Designing an antibody Fv against a putative Bacillus transcriptional regulator

A lone tyrosine sits in a loop near the C-terminus of this target, a putative transcriptional regulator from Bacillus. All structures here were modelled, and computation, not experiment, decided whether each change strengthened binding, weakened it or left it alone.

Target: MKKSEQILEAIDELTKEKGFPPSVREIGERVGLKSSSTTKGHLDRLRKKGLVDWEEGKPRTLHILYKEKATI

Starting Fv: VH: QVQLQESGPGLVAPSQSLSITCTVSGFDLTKADMNWVRQPPGKGLEWLGMILNSGKIRYNSALKSRLSISKDNSKSQVFLKMNSLHTDDTARYYCAREINTQMDYWGQGTTVTVSS VL: DIVLTQSPASLSASVGETVTITCRASGNNPYYIAWYQQKQGKSPQLLVYYTTRLDDGVPSRFSGSGSGTQYSLKINSLQPDDFGSYYCQHRINNLITFGGGTKLEIK

Structure prediction before any mutation:
């Protein structure tokens, strides 16, 4: 499974467990990435593909944009 | 197209059990959480429980002693069983798909009437 | 363990009016709320997710807002199709909580 797919699954799982969006660090820990900058790089790519979004300047606003045709 | 359809017994006597099947299509059941929600006539929505994509199950604490949720991924079906029925279990029963904390698709619901 | 309290429980309004429905959480912040619309005799339909985001096909006269323990759904310029019941919802620790509902009736 590609790391980007693992990250989408982690966002989904962590959000459901916590009741709110996970941090970049929490995502990285779940998927085995050692640095937040690497995790953020994957998140930026996913956002460019329209699969996730967040509010700039507001912490922990990350969420999946569900679309039937946009599944990995 | 995502579709969900509940199928249940209609009329059931008190103290008996109900079983409802939610048949889904248009998505991979292994990737979604599935919820059961009921609505008594003229009342609000009451969450009954969920089966997570992982197979883990959670129940409404007030009802958990009477509830059983399961699924069969190969048949694209989710099951609800409720034992020891009372007349106030009369309601419309829905299954709903949950993605990322919101229920984006609901079945049309099936009405179960508990009456002697 | 969050209880969601909606107000008002019922509301009468005319076509063209603007209405606001509130959802108050007891205890800690839910961070995000979903809103559902249920027309009479129909299943609930998702309107708003993540507090402010409209589901596909939802008219822009609907808007969600809020933070902390107070959340709102605003409907500008009510249309005949908007009458029905509205529910807020949150998920925490894999438990789902619905608000008690708000019935929006034509005046």
């Amino acid at each position: 499974m590609k790391k980007s797919e693992q990250i989408l699954e982690a966002i989904d799982e962590l959000t459901k467990e916590k009741g709110f969006p996970p941090s970049v660090r929490e995502i990285g820990e779940r998927v085995g990435l050692k640095s937040s900058s690497t995790t953020k790089g994957h998140l930026d790519r996913l956002r460019k593909k329209g699969l996730v979004d967040w509010e700039e300047g507001k912490p922990r606003t990350l969420h999946i944009l569900y679309k039937e045709k946009a599944t990995i | 197209q995502v579709q969900l359809q509940e199928s249940g017994p209609g009329l059931v006597a008190p103290s008996q059990s109900l079983s409802i099947t939610c048949t889904v299509s248009g998505f991979d059941l292994t990737k979604a959480d599935m919820n059961w929600v009921r609505q008594p006539p003229g009342k609000g929505l009451e969450w009954l429980g969920m089966i997570l994509n992982s197979g883990k199950i959670r129940y409404n604490s007030a009802l958990k002693s009477r509830l059983s949720i399961s699924k069969d991924n190969s048949k694209s079906q989710v099951f609800l069983k409720m034992n020891s029925l009372h007349t106030d279990d009369t309601a419309r029963y829905y299954c709903a798909r949950e993605i990322n904390t919101q229920m984006d698709y609901w079945g049309q619901g099936t009405t179960v009437t508990v009456s002697s | 363990d969050i209880v969601l309290t909606q107000s008002p429980a019922s509301l009468s309004a005319s076509v063209g009016e603007t209405v606001t429905i509130t959802c108050r959480a007891s205890g800690n912040n839910p961070y995000y709320i979903a809103w559902y619309q249920q027309k009479q005799g129909k299943s609930p339909q998702l309107l708003v997710y993540y507090t402010t985001r409209l589901d596909d096909g939802v008219p822009s006269r609907f808007s969600g807002s809020g933070s902390g323990t107070q959340y709102s759904l605003k409907i500008n310029s009510l249309q005949p199709d908007d009458f029905g019941s509205y529910y807020c919802q949150h998920r925490i620790n894999n438990l789902i909580t619905f608000g008690g509902g708000t019935k929006l009736e034509i005046k």

Numbering is sequential along each chain, not by an antibody scheme. Each mutant was compared with the parent sequence, meaning the best design up to that point.

The first mutant was D to K at heavy position 33, in CDR-H1. The starting Fv could not be placed reliably on the target, so the aspartate had no assignable contacts. Predicted binding was reduced. The mutant could not be placed either, leaving no structural explanation.

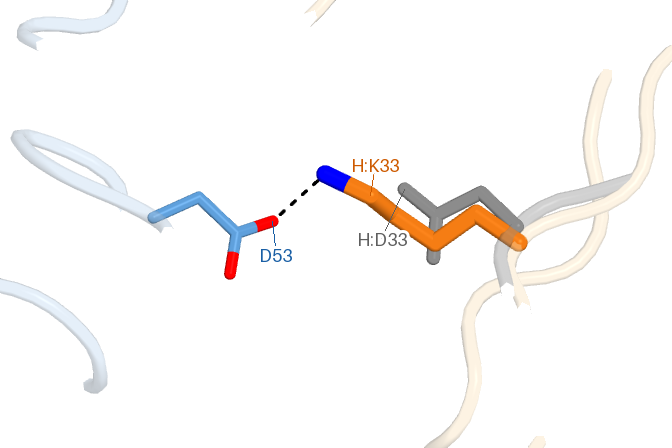
D to K at heavy position 33 near target D53, with the old binder laid onto the new pose (old side chain gray, new orange, target blue). Dashes in these pictures mark polar contacts in a single prediction; the discussion ignores those that don't recur across predictions.

Next came S to K at heavy position 54, in CDR-H2, where the serine's partners were likewise unknown. This was predicted to improve binding and was carried forward. A credible pose emerged in which the lysine formed salt bridges with target E9 and E13, suggesting that this acidic helix face helped orient the antibody.

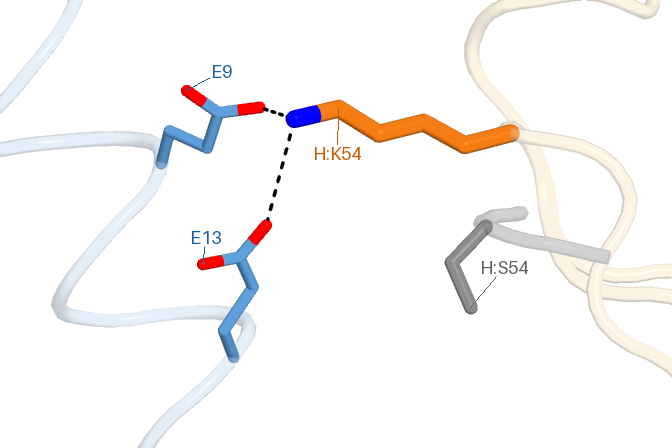
S to K at heavy position 54, with target E9 and E13.

One mutant combined three light substitutions: P to Q at position 30 and Y to F at position 32 in CDR-L1, and I to Y at position 92 in CDR-L3. The proline had grazed target G19, and the isoleucine had rested on K18 and G19. The tyrosine had contacted target F20, P21 and R60, hydrogen bonding to the R60 backbone. Predicted binding was essentially unchanged, and the parent sequence stayed. In a shifted pose, light F32 met target T15, P21, H63 and the G19 backbone, light Q30 remained peripheral, and light Y92 kept only target K18. Gains and losses may have cancelled.

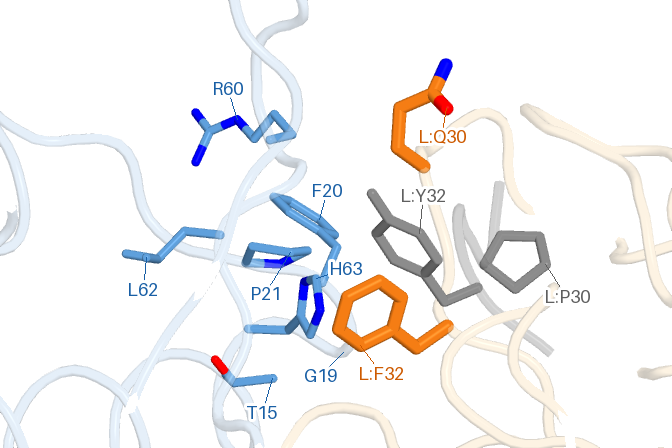
Y to F at light position 32 and P to Q at light position 30, with target T15, G19, F20, P21, R60 and H63.

Y to E at light position 32 replaced that same ring lying against target F20, P21 and R60. Predicted binding was sharply reduced, and no reliable pose remained. A carboxylate was probably a poor substitute for a ring beside phenylalanine and proline.

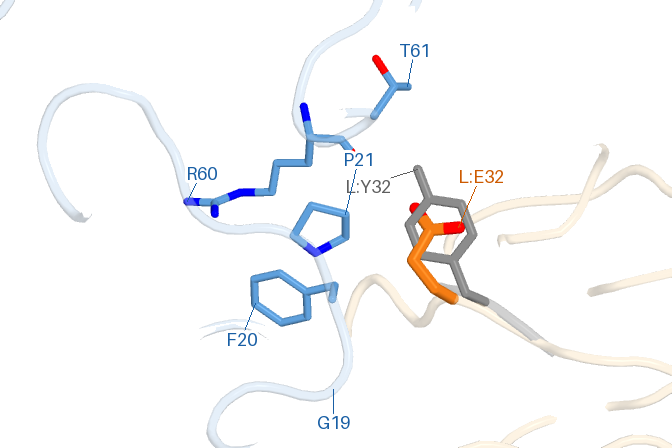
Y to E at light position 32, with target F20, P21 and R60.

Another mutant joined I to F at heavy position 99 and Q to F at heavy position 102, both in CDR-H3, with R to M at light position 91 in CDR-L3. The isoleucine had lacked a stable partner, the glutamine had brushed target K67, and the arginine had pressed against the similarly charged target K16. Predicted binding was greatly improved, and all three entered the parent sequence.

The pose moved, setting heavy F99 against target I64, L65, Y66 and I72, and heavy F102 against target Y66. Light M91 still touched target K16, which gained a salt bridge to heavy E98. Heavy N100 hydrogen bonded to target D12, while heavy K54 lost target E13. Hydrophobic burial and relief of charge repulsion were both plausible causes, but no substitution was isolated.

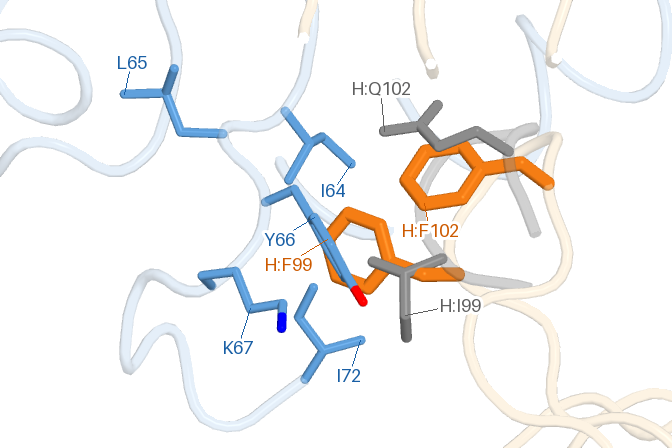
I to F at heavy position 99 and Q to F at heavy position 102, with target I64, L65, Y66, K67 and I72.

In CDR-L2, Y to T at light position 50 changed a residue that lay against target H63 and I64 and hydrogen bonded to the I64 backbone. It was expected to hurt considerably. Threonine made no lasting contact, probably being too short, and the pose shifted, taking heavy F102 off target Y66.

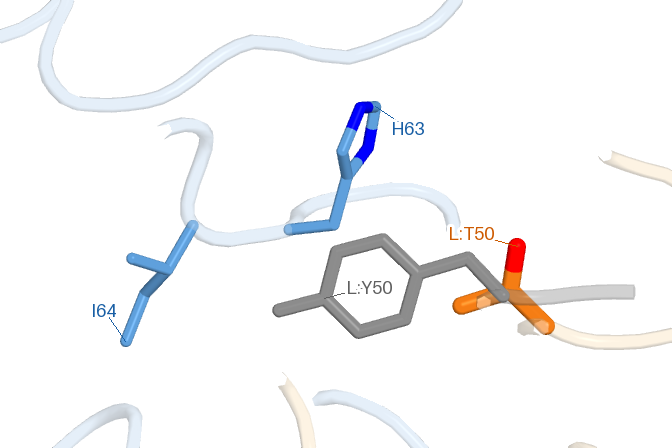
Y to T at light position 50, with target H63 and I64.

I to Y at light position 92 was then tried alone, where isoleucine touched target K18 and G19. Predicted binding stayed about level, so it was not kept. Tyrosine retained only target K18, and the extra bulk apparently offered no net benefit.

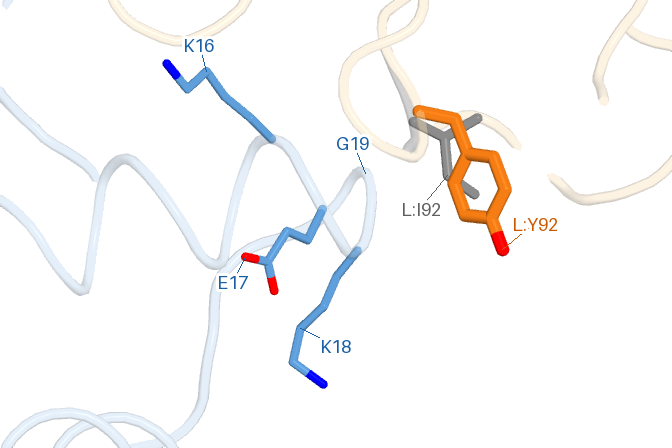
I to Y at light position 92, with target K16 through G19.

D to L at heavy position 33 replaced an aspartate that now sat near the acidic target D12 while forming a salt bridge with target K16. This was predicted to impair binding severely, and the complex could no longer be modelled reliably. The salt bridge likely outweighed the nearby repulsion, which would also fit the earlier result with lysine.

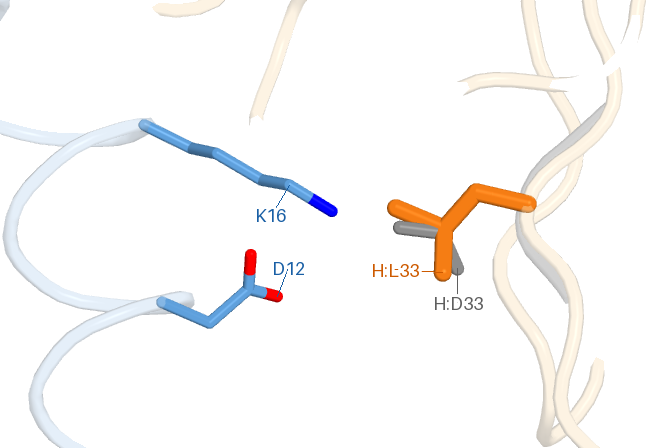
D to L at heavy position 33, laid onto the parent's pose, with target D12 and K16.

F to Y at heavy position 102 added a hydroxyl to the ring resting on target Y66. Predicted binding was reduced. The tyrosine held no steady contact, and heavy F99 lost target L65. A polar tip may have kept the ring from seating properly.

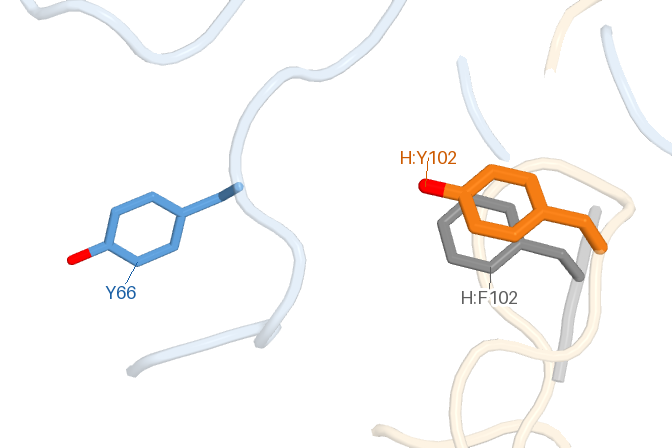
F to Y at heavy position 102, with target Y66.

Y to R at light position 32 exchanged a ring that by then lay on target T15 and P21. The substitution was expected to hurt. Arginine reached target H63 and hydrogen bonded to the L62 backbone, but gave up the earlier packing. As with glutamate, this suggested a preference for an aromatic ring.

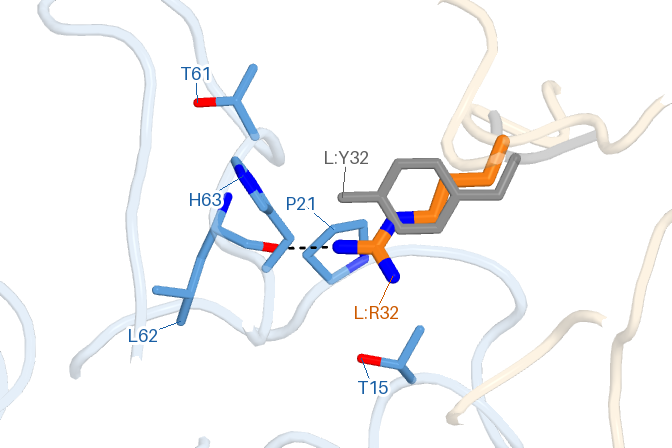
Y to R at light position 32, with target T15, P21, L62 and H63.

A further light mutant carried Y to K at position 50 and R to Y at position 53 in CDR-L2, plus N to D at position 94 in CDR-L3. The tyrosine had engaged target H63 and I64, the arginine had hydrogen bonded to H63, and the asparagine had contacted K16. Predicted binding fell steeply. Light K50 only skimmed target T61 and H63, light Y53 bonded to target E55, and light D94 preserved a backbone bond with target K16. The shifted pose pulled heavy F99 off target I64, L65 and Y66. Losing light Y50 was a reasonable suspect given the threonine result, though the others could have contributed.

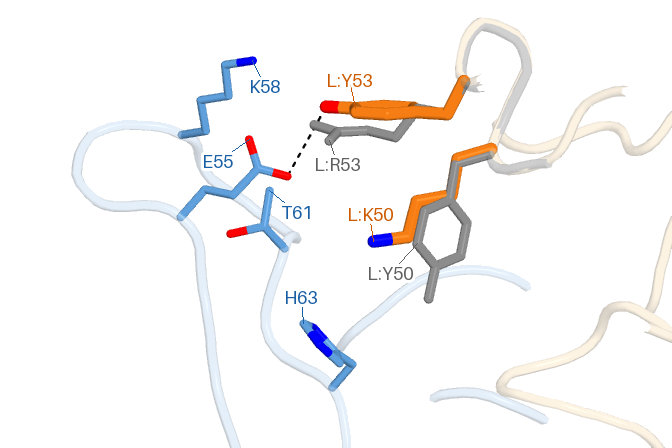
R to Y at light position 53 and Y to K at light position 50, with the old binder laid onto the new pose beside target E55, K58, T61 and H63.

P to N at light position 30 altered a residue in glancing contact with target G19. It was expected to help and joined the parent sequence. Asparagine itself only brushed target G19 and F20, so its own contacts did not explain the gain. Elsewhere, heavy N100 and T101 settled onto target T15, with heavy T101 also reaching target K16, while light Y31 and I92 lost some packing. Removing proline may have let the loops readjust.

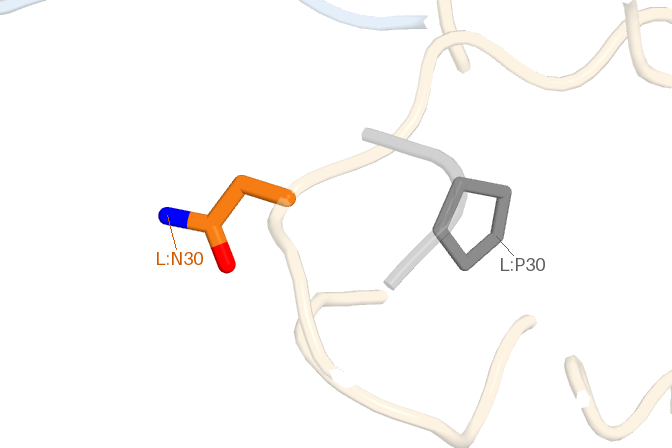
P to N at light position 30, with the old binder laid onto the new pose and no target residue near enough to draw.

A to Y at heavy position 32 in CDR-H1 was combined with Y to G at light position 31 in CDR-L1 and I to Y at light position 92. The alanine had no consistent partner, the tyrosine had covered target G19 and F20, and the isoleucine had skirted K16 through G19. Together they were predicted to impair binding greatly. Heavy Y32 reached target Y66 and light Y92 reached target K18, but glycine hardly touched anything, and heavy F102 left target Y66 as the pose moved. Since the light 92 substitution had been neutral earlier, the other two seemed likelier causes.

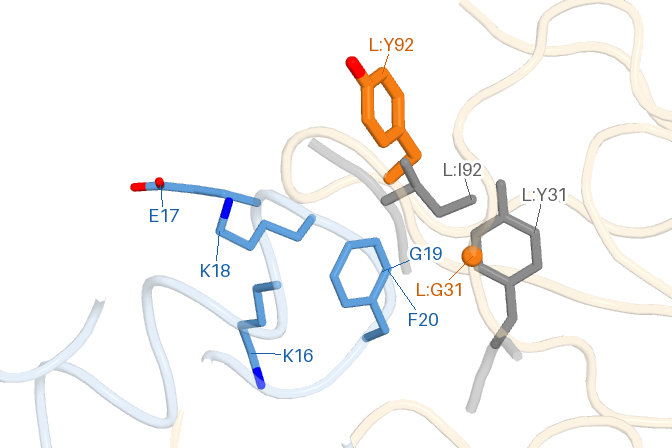
I to Y at light position 92 and Y to G at light position 31, with target K16 through F20.

F to L at heavy position 102 swapped the ring on target Y66 for a branched side chain. Predicted binding was much reduced. Leucine still touched target Y66, but heavy D104 and Y105 lost their hold on target K69. Taken with the tyrosine result, this suggested that both a flat shape and a nonpolar tip mattered.

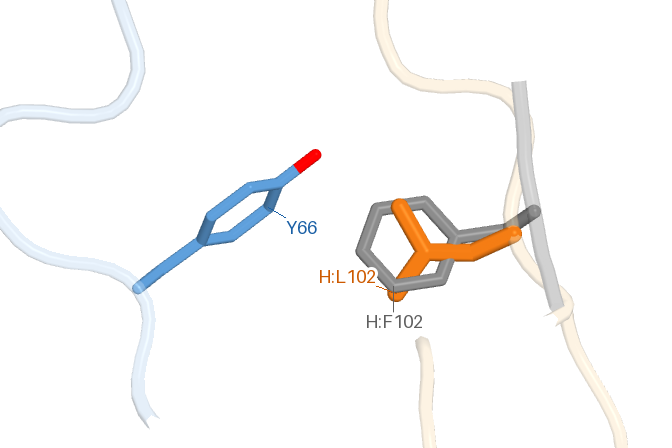
F to L at heavy position 102, with target Y66.

Y to E at light position 49 changed a framework residue that also leaned on target Y66. It was expected to hurt badly. Glutamate found no stable partner, and target Y66 lost both its packing with heavy F102 and its hydrogen bond to heavy D104. The framework ring probably supported that whole cluster.

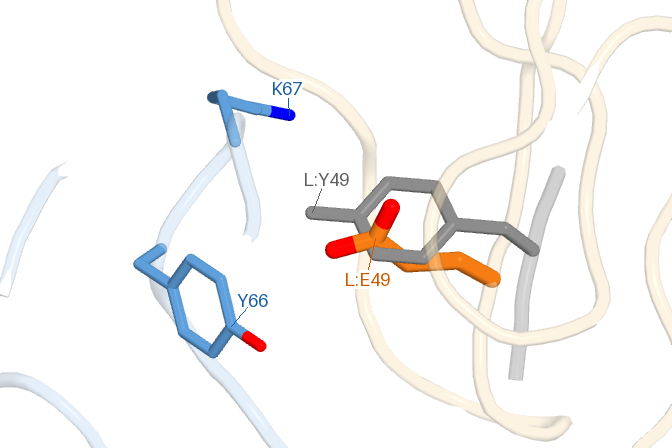
Y to E at light position 49, with target Y66 and K67.

The best design overall carried heavy K54, F99 and F102 with light N30 and M91. Its interface was modelled with confidence, and predicted binding was greatly improved over the start.

Final Fv: VH: QVQLQESGPGLVAPSQSLSITCTVSGFDLTKADMNWVRQPPGKGLEWLGMILNKGKIRYNSALKSRLSISKDNSKSQVFLKMNSLHTDDTARYYCAREFNTFMDYWGQGTTVTVSS VL: DIVLTQSPASLSASVGETVTITCRASGNNNYYIAWYQQKQGKSPQLLVYYTTRLDDGVPSRFSGSGSGTQYSLKINSLQPDDFGSYYCQHMINNLITFGGGTKLEIK

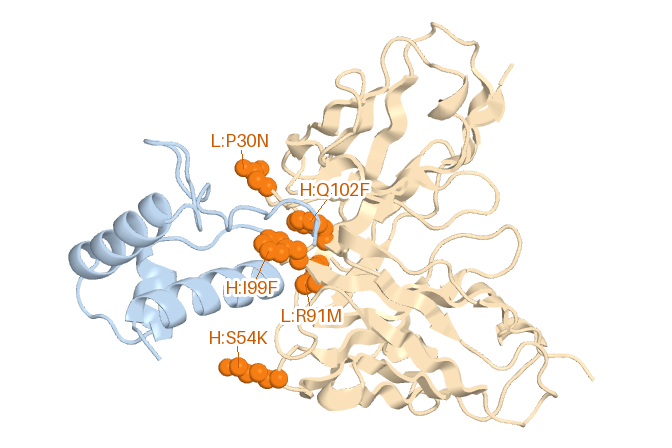
The final complex, with the target pale blue, the binder pale orange and side chains that differ from the start as orange spheres.

The predictions favored an aromatic cluster around target Y66, built from heavy F99, heavy F102 and light Y49, with phenylalanine preferred at heavy 102. They also favored light Y50 against target H63 and the I64 backbone, and an aromatic ring at light 32 beside target P21. Along the helix, the preferred design matched charges: heavy K54 faced target E9, while heavy D33 and E98 paired with target K16 next to a neutral light M91. Light 30 did better as asparagine than proline, and light 92 tolerated tyrosine. The changes to avoid, by these predictions, were removing the acid at heavy 33 and trading interface rings for small or charged side chains, even in the framework.